Side-chain replacements in a nanobody against SoxS

The site on SoxS from Hyphomicrobiales posed a mixed chemical problem. Its loops and helices exposed aromatic and aliphatic groups among acidic side chains and an arginine, so a binder had to cover nonpolar surface while accommodating the neighbouring charges. All structures and outcomes here were computed predictions, untested by experiment.

Target sequence: MFHSRSCPWCAAWDRDIGPVYGKTPEGRLLTLRRVDADRSTDGGVRLSRPVDVTPTFVIVACGREVGRITGYPGEDHFWGLLGIEIERLRTTLATKC

Starting nanobody: EVQLQASGGGLVQAGGSLRLSCAASRSLSDFIVWGWYRQAPGKQRELVASIDYDGDTQYPDSVKGRFAISRDNAENTVYLQMNSLKPEDTAVYYCNTFNQADGSFWGQGTQVTVSS

The predicted pose of the binder on its target:
């Protein structure tokens, strides 16, 4: 999760999803790592394109971006897109580096 | 701030097609993601299509290959083309957009009813 200090929608995610994320099958499969976008442009990840918006959730396999969720319109958006990305990436996420 | 007006719903037979429209009161270039959602009675609202500012689209498996989201920046309108409609697609459909400064904006729903 790329976030910034003055990001109301990052705070909204932390309120809505943060408390439960690690308890979900999705959260166990994809461990959340936070990146301060004010201090790092890529968080040590080979990005497919720059992160210009916070929050942005980059899905990483073997140190590279394999998927992305841009913004946080709400819980339905986040869970919907995360589920779609997991299904699309199922083989990729199972592959050893 | 933006006003979103969703339209194009109606009654259609199974196997039919509809195109929903979401007209925005300001330029689509001011926003970073657009989505179509649906909510059937007694069910939670679900995302059925998403398009971001780079043009990347995403769909759940339940509609993939049947629904297509697009946007027309000249008309400030986002579309949802729904083909091969099934009775389980019956719901109120909502459009939504988001920008980082102002957050999320929703249109009013448009009813889609698919008869067997």
């Amino acid at each position: 999760m790329f976030h910034s200090r003055s990001c109301p929608w990052c705070a909204a995610w932390d309120r809505d999803i943060g408390p439960v994320y690690g308890k979900t099958p999705e959260g166990r499969l994809l461990t959340l790592r936070r990146v301060d976008a004010d201090r790092s442009t890529d968080g040590g990840v080979r990005l497919s394109r720059p992160v210009d918006v916070t929050p942005t959730f980059v899905i990483v396999a073997c140190g590279r971006e394999v998927g992305r969720i841009t913004g946080y319109p709400g819980e339905d958006h986040f869970w919907g897109l995360l589920g779609i990305e997991i299904e699309r990436l199922r083989t990729t996420l199972a592959t050893k580096c | 701030e933006v006003q979103l007006q969703a339209s194009g719903g109606g009654l259609v037979q199974a196997g039919g097609s509809l195109r929903l429209s979401c007209a925005a009161s300001r330029s689509l270039s001011d926003f970073i993601v657009w989505g179509w959602y649906r909510q059937a009675p007694g069910k939670q609202r679900e995302l059925v299509a998403s398009i971001d500012y780079d043009g990347d689209t995403q769909y759940p498996d339940s509609v993939k290959g049947r629904f297509a989201i697009s946007r027309d920046n000249a008309e400030n309108t986002v579309y949802l083309q729904m083909n091969s409609l099934k009775p389980e697609d019956t719901a109120v459909y909502y459009c939504n957009t988001f920008n980082q400064a102002d957050g999320s904006f929703w249109g009013q729903g448009t009813q889609v009813t698919v008869s067997s």

Residues were numbered sequentially along each chain, without an antibody numbering scheme.

1. F98W had a strongly positive predicted binding outlook. In the binder's CDR3 loop, Phe98 had rested against the target's Trp9, Gly71, Tyr72 and Pro73. Tryptophan kept these contacts, reached target Val53 and hydrogen-bonded to the Tyr72 backbone, while binder Gln58 gained contact with target Ile84. The larger ring probably filled this patch better, and it was carried forward.

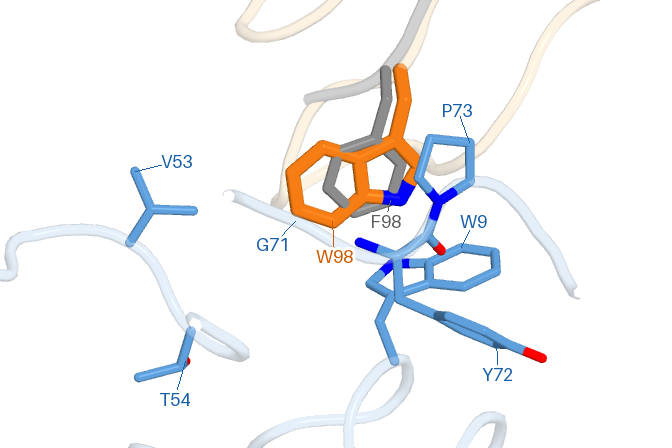
F98W beside target Trp9, Val53, Tyr72 and Pro73, with the old side chain gray, the new one orange and target residues blue. Only one of the repeated predictions is pictured each time, with dashes for its possible hydrogen bonds; the description keeps to bonds found in a majority of the models.

2. Following S50W, D56W and S104I, the target was predicted to be bound less well than by the best design so far. In CDR2, Trp50 pressed against target His77 and Leu81, which serine had only grazed, and Trp56 traded a salt bridge with target Arg49 for packing. In CDR3, Ile104 lost serine's hydrogen bond to the target's Pro73 backbone. Binder Tyr37 and Trp98 also lost hydrogen bonds, so the added bulk may not have repaid its polar cost.

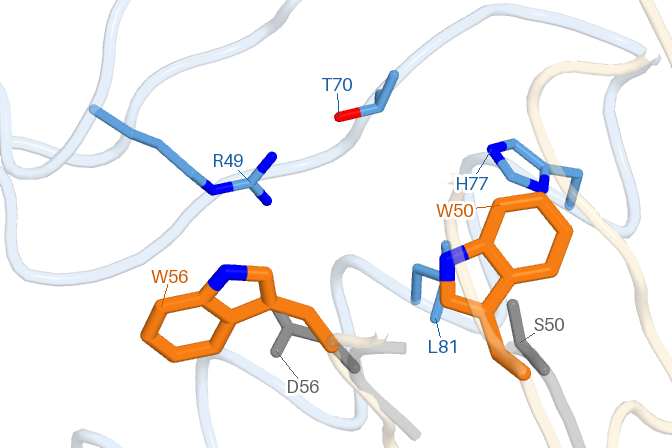
S50W and D56W with target Arg49, Thr70, His77 and Leu81.

3. The binder was modified through D52W, Y59L and S104Y, and its predicted affinity fell sharply. Binder Asp52 had paired with target Arg49, Tyr59 had brushed target Ile84, and Ser104 had hydrogen-bonded to target Pro73. The candidate could not be placed reliably, leaving no new contacts to explain the loss.

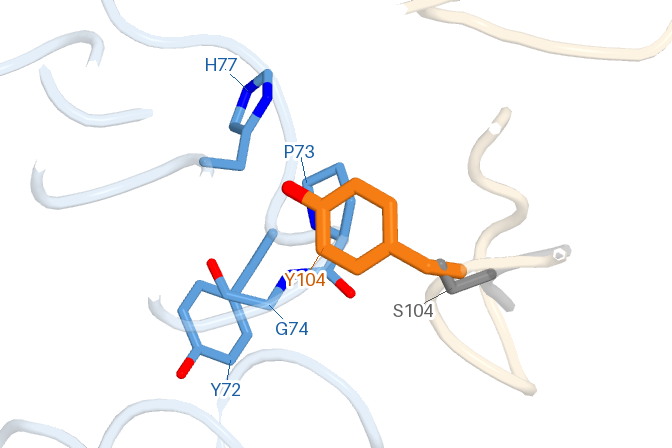
S104Y overlaid on the earlier complex, near target Tyr72, Pro73 and His77.

4. Modelled binding with D52W, W98V and G103L worsened greatly. These replacements removed an acidic partner of target Arg49, shrank the binder's large ring at position 98 and added a side chain to a CDR3 glycine near target Trp9. No dependable arrangement emerged, and their effects could not be separated.

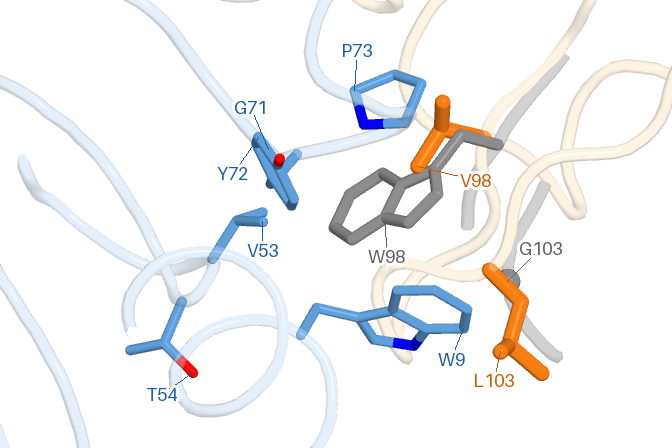
W98V and G103L overlaid on the earlier complex, near target Trp9, Val53, Tyr72 and Pro73.

5. For S50T, D54W and S104V, the computed binding outlook was positive. Binder Thr50, like serine, only skimmed target His77 and Leu81. Trp54 gave up a salt bridge but still lay against target Arg49, a type of contact that suits aromatic rings. Val104 lost the hydrogen bond to target Pro73 but touched both that residue and target Trp9. Improved nonpolar packing may have outweighed these losses and those of binder Gln100's hydrogen bonds to Trp9 and the target's Thr54 side chain. All three replacements were kept, with none individually credited.

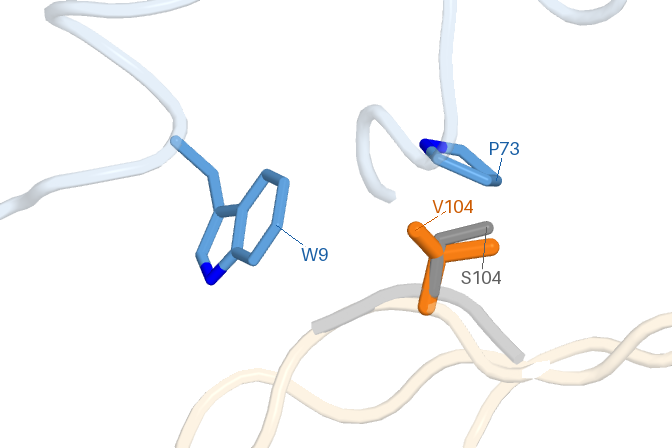
S104V with target Trp9 and Pro73.

6. After D52W, W54Y and V104L, the target was expected to be held more weakly than by the best design so far. Binder Trp52 exchanged the salt bridge to target Arg49 for contacts with target Thr70, His77 and Leu81. Binder Tyr54 stayed against Arg49, while Leu104 kept target Pro73 but lost Trp9. Either lost interaction could have mattered, although binder Gln100 recovered its hydrogen bonds.

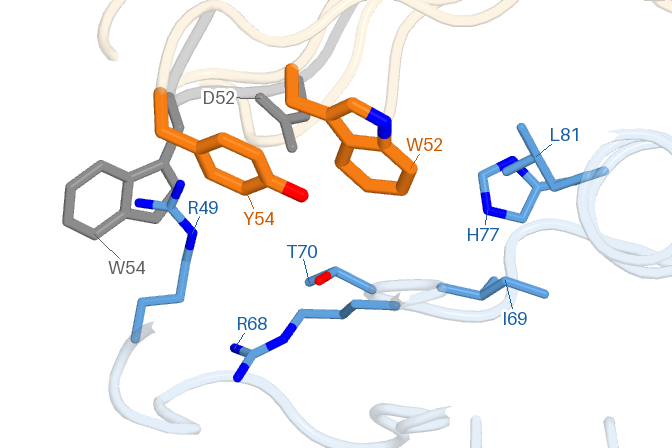
D52W and W54Y with target Arg49, Thr70, His77 and Leu81.

7. The replacement D102S altered CDR3, and predicted affinity held about steady. Aspartate had made only glancing contact with target Trp9, and serine found no lasting partner. Binder Gln100 gained contact with target Val53 without evident benefit, and the replacement was not kept.

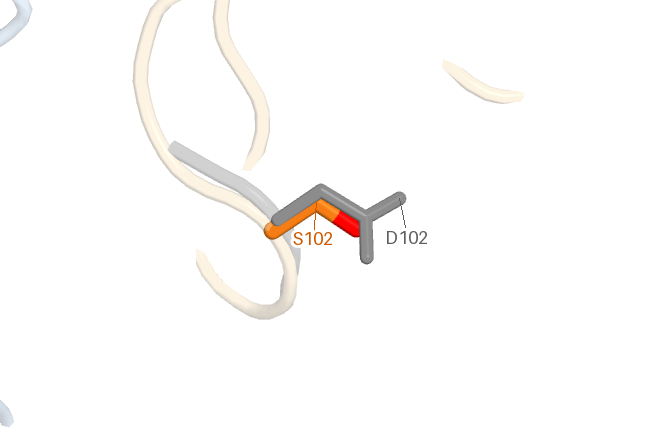
D102S, with no target residue near enough to be drawn.

8. Computed binding with Q100R worsened. In CDR3, Gln100 had leaned on target Thr54 and hydrogen-bonded to its backbone. Arginine lost both interactions, bonding instead through its own backbone to target Trp9, while binder Val104 lost contact with that residue. The long, charged side chain probably fitted poorly beside Thr54.

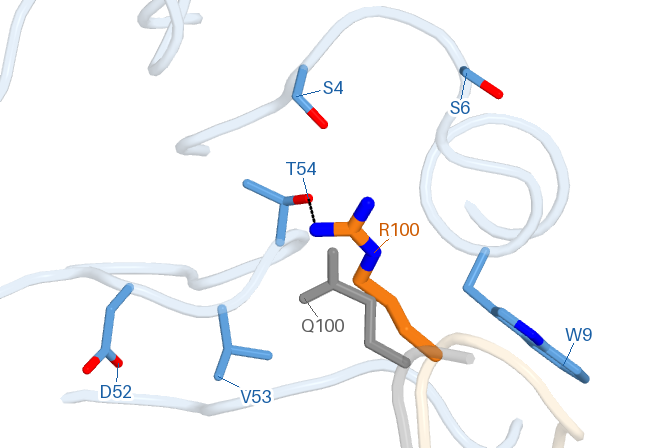
Q100R with target Trp9, Asp52, Val53 and Thr54.

9. Y59D gave a negative predicted binding outlook. Both residues at this CDR2 position scarcely reached target Ile84, and binder Gln100 gained a hydrogen bond to target Thr54, so the contacts did not explain the decline. An extra negative charge near the helix bearing target Glu85 and Glu87 was one possible cause.

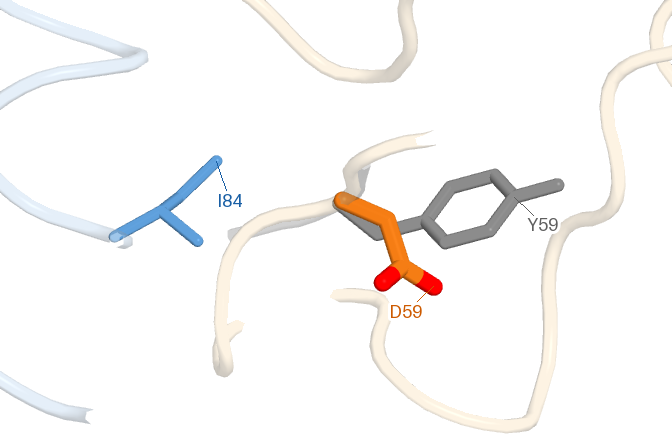
Y59D beside target Ile84.

10. Following T50L, Y59S and W98S, predicted binding was far weaker than for the best design so far. Binder Thr50 and Tyr59 had been marginal contacts, whereas Trp98 had spanned target Trp9, Val53, Pro55 and Gly71 through Pro73. Losing that ring was the likeliest cause, but it was not tested alone and the candidate's placement was uncertain.

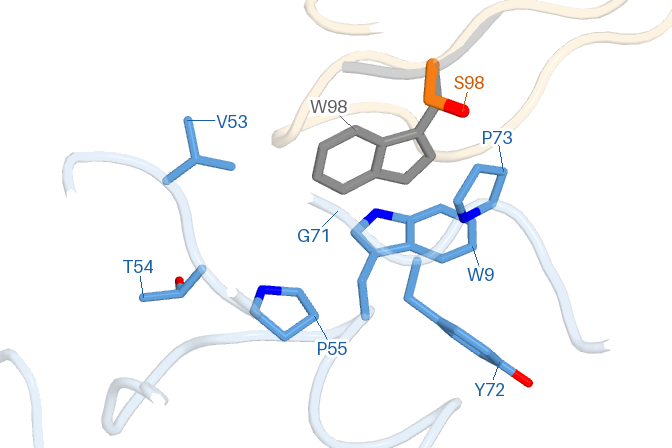
W98S overlaid on the earlier complex, among target Trp9, Val53, Pro55, Tyr72 and Pro73.

11. The binder was changed through T50N, and its predicted affinity rose. Threonine had only skimmed target His77 and Leu81, while asparagine settled against Leu81. A closer fit from a modest polar side chain may have helped, even though binder Asp52 lost its salt bridge to target Arg49. Asn50 was carried forward.

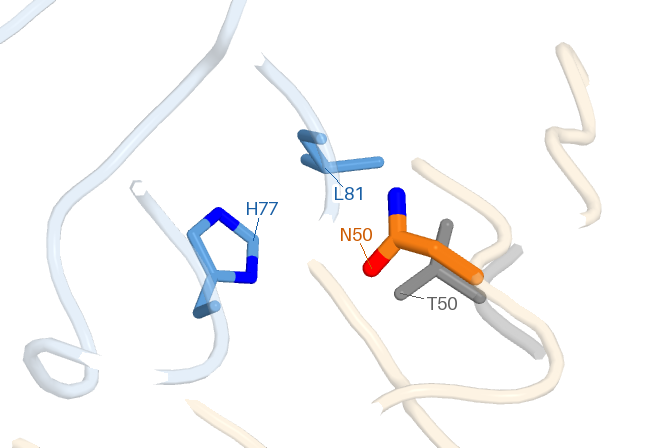
T50N with target His77 and Leu81.

12. Modelled binding with Y59L held. Leucine, like tyrosine, sat at the fringe of target Ile84. Its tolerance suggested that the earlier aspartate had suffered from charge or polarity more than from loss of the ring. The binder kept Tyr59.

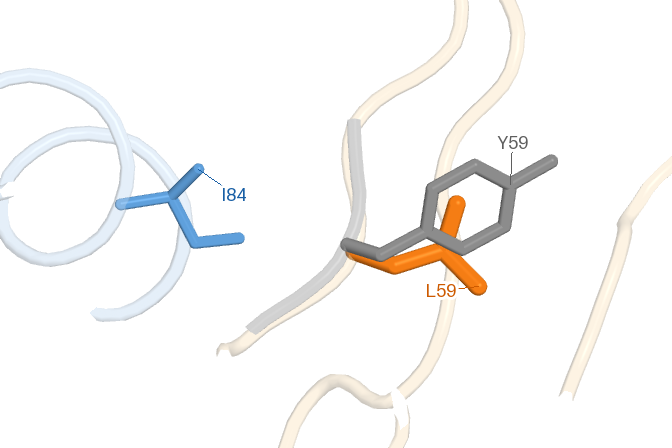
Y59L beside target Ile84.

13. The computed binding outlook for G103L was strongly negative. Binder Gly103 had been in faint contact with target Trp9, and the leucine candidate had no trustworthy placement. CDR3 may have needed glycine's backbone freedom or lacked room for a side chain. This replacement could thus have been enough to account for candidate 4.

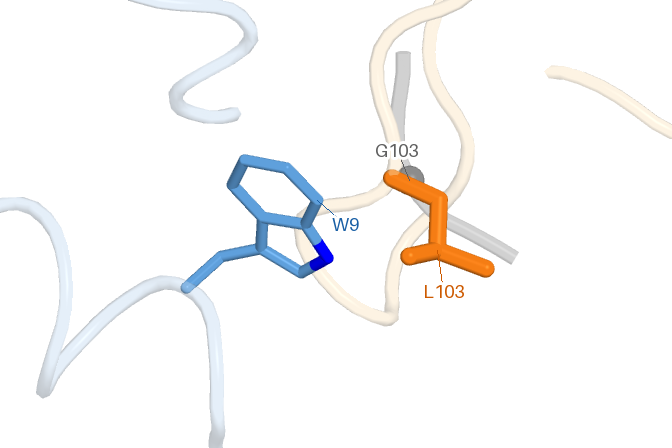
G103L overlaid on the earlier complex, beside target Trp9.

14. After Y53S, the target was predicted to be bound about as well as by the best design so far. In CDR2, Tyr53 had hydrogen-bonded to target Asp52 and rested on target Val53. Serine made no persistent contact, and binder Asp56 lost its salt bridge to target Arg49. These interactions apparently added little net benefit, but Tyr53 stayed.

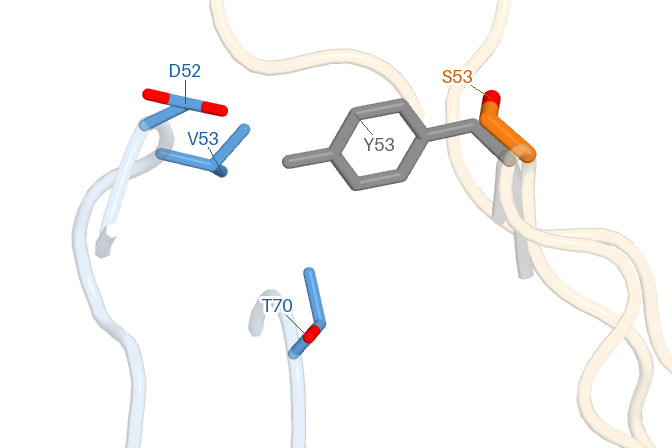
Y53S with target Asp52, Val53 and Thr70.

15. Q100M modified the binder, and its expected affinity stayed level. Methionine gave up the hydrogen bond to the target's Thr54 backbone, but lay against Val53 and Thr54 and bonded through its own backbone to target Trp9. Binder Asp52 also regained its salt bridge to target Arg49. Unlike arginine, methionine preserved contact with Thr54, which may explain its tolerance. It was not adopted.

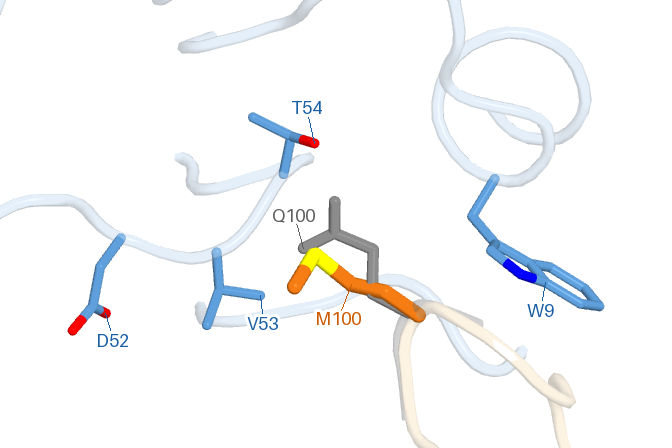
Q100M with target Trp9, Val53 and Thr54.

16. Predicted binding with Y53T was essentially unchanged. Threonine, like serine, lost the contacts with target Asp52 and Val53. Binder Asp56 again lost its salt bridge, while Trp54 gained contact with target Thr70. The binder's Tyr53 again appeared dispensable, though it was retained.

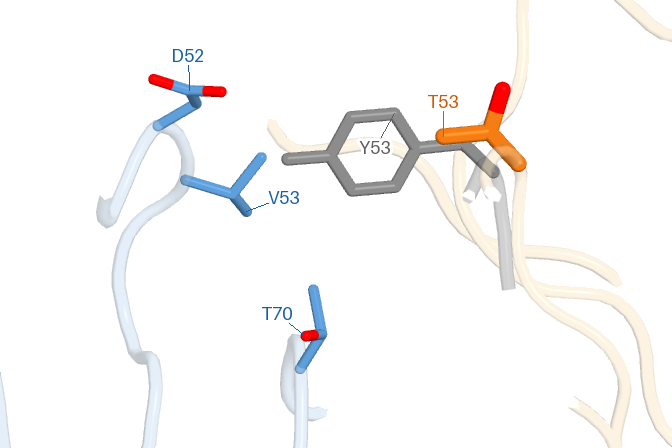
Y53T with target Asp52, Val53 and Thr70.

17. W54D, W98S and N99I had a strongly negative predicted binding outlook. They removed the binder's rings beside target Arg49 and the Trp9 patch, and replaced CDR3 Asn99, which had only grazed Trp9. No reliable complex was obtained. Loss of binder Trp98 was again suspected but not isolated.

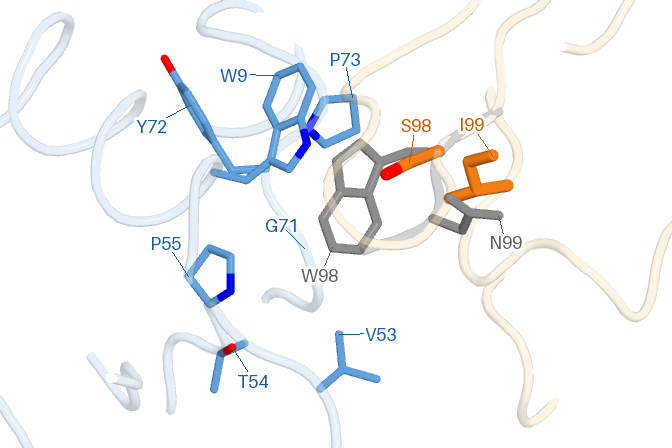
W98S and N99I overlaid on the earlier complex, near target Trp9, Val53, Tyr72 and Pro73.

The best design overall was candidate 11, carrying S50N, D54W, F98W and S104V. Its predicted binding was far better than that of the starting nanobody, with moderate confidence in the modelled interface.

Final sequence: EVQLQASGGGLVQAGGSLRLSCAASRSLSDFIVWGWYRQAPGKQRELVANIDYWGDTQYPDSVKGRFAISRDNAENTVYLQMNSLKPEDTAVYYCNTWNQADGVFWGQGTQVTVSS

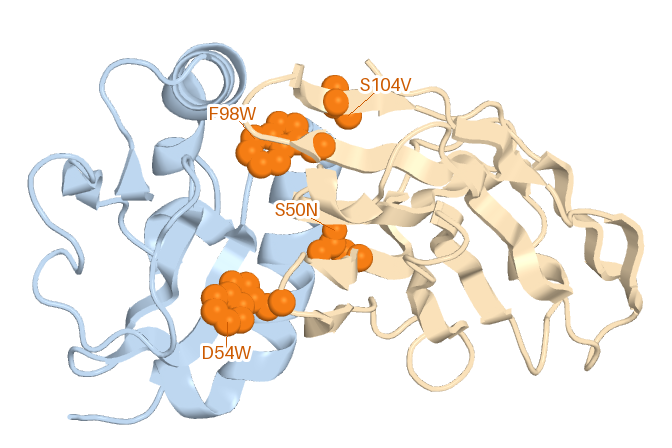
The final complex, with the target pale blue, the binder pale orange and side chains that differ from the start as orange spheres.

Above all, the predictions favored tryptophan at binder position 98, covering target Trp9, Val53, Pro55 and Gly71 through Pro73. Around it they favored Gly103 and an uncharged glutamine or methionine at 100 that reached target Thr54. In CDR2 they preferred Asn50 against target Leu81. Trp54 against target Arg49 and Val104 against target Trp9 and Pro73 were supported only as part of a combined change.

The binder's framework supplied further contacts that were never varied: Tyr37 and Arg45 met target Asp76, while Leu47 and Pro60 covered target Leu81 and Ile84. Binder positions 53 and 102 tolerated small polar residues, and 59 tolerated leucine. The predictions disfavored leucine at 103, arginine at 100 and aspartate at 59, along with every combination that shrank Trp98 or put tryptophan at binder position 52.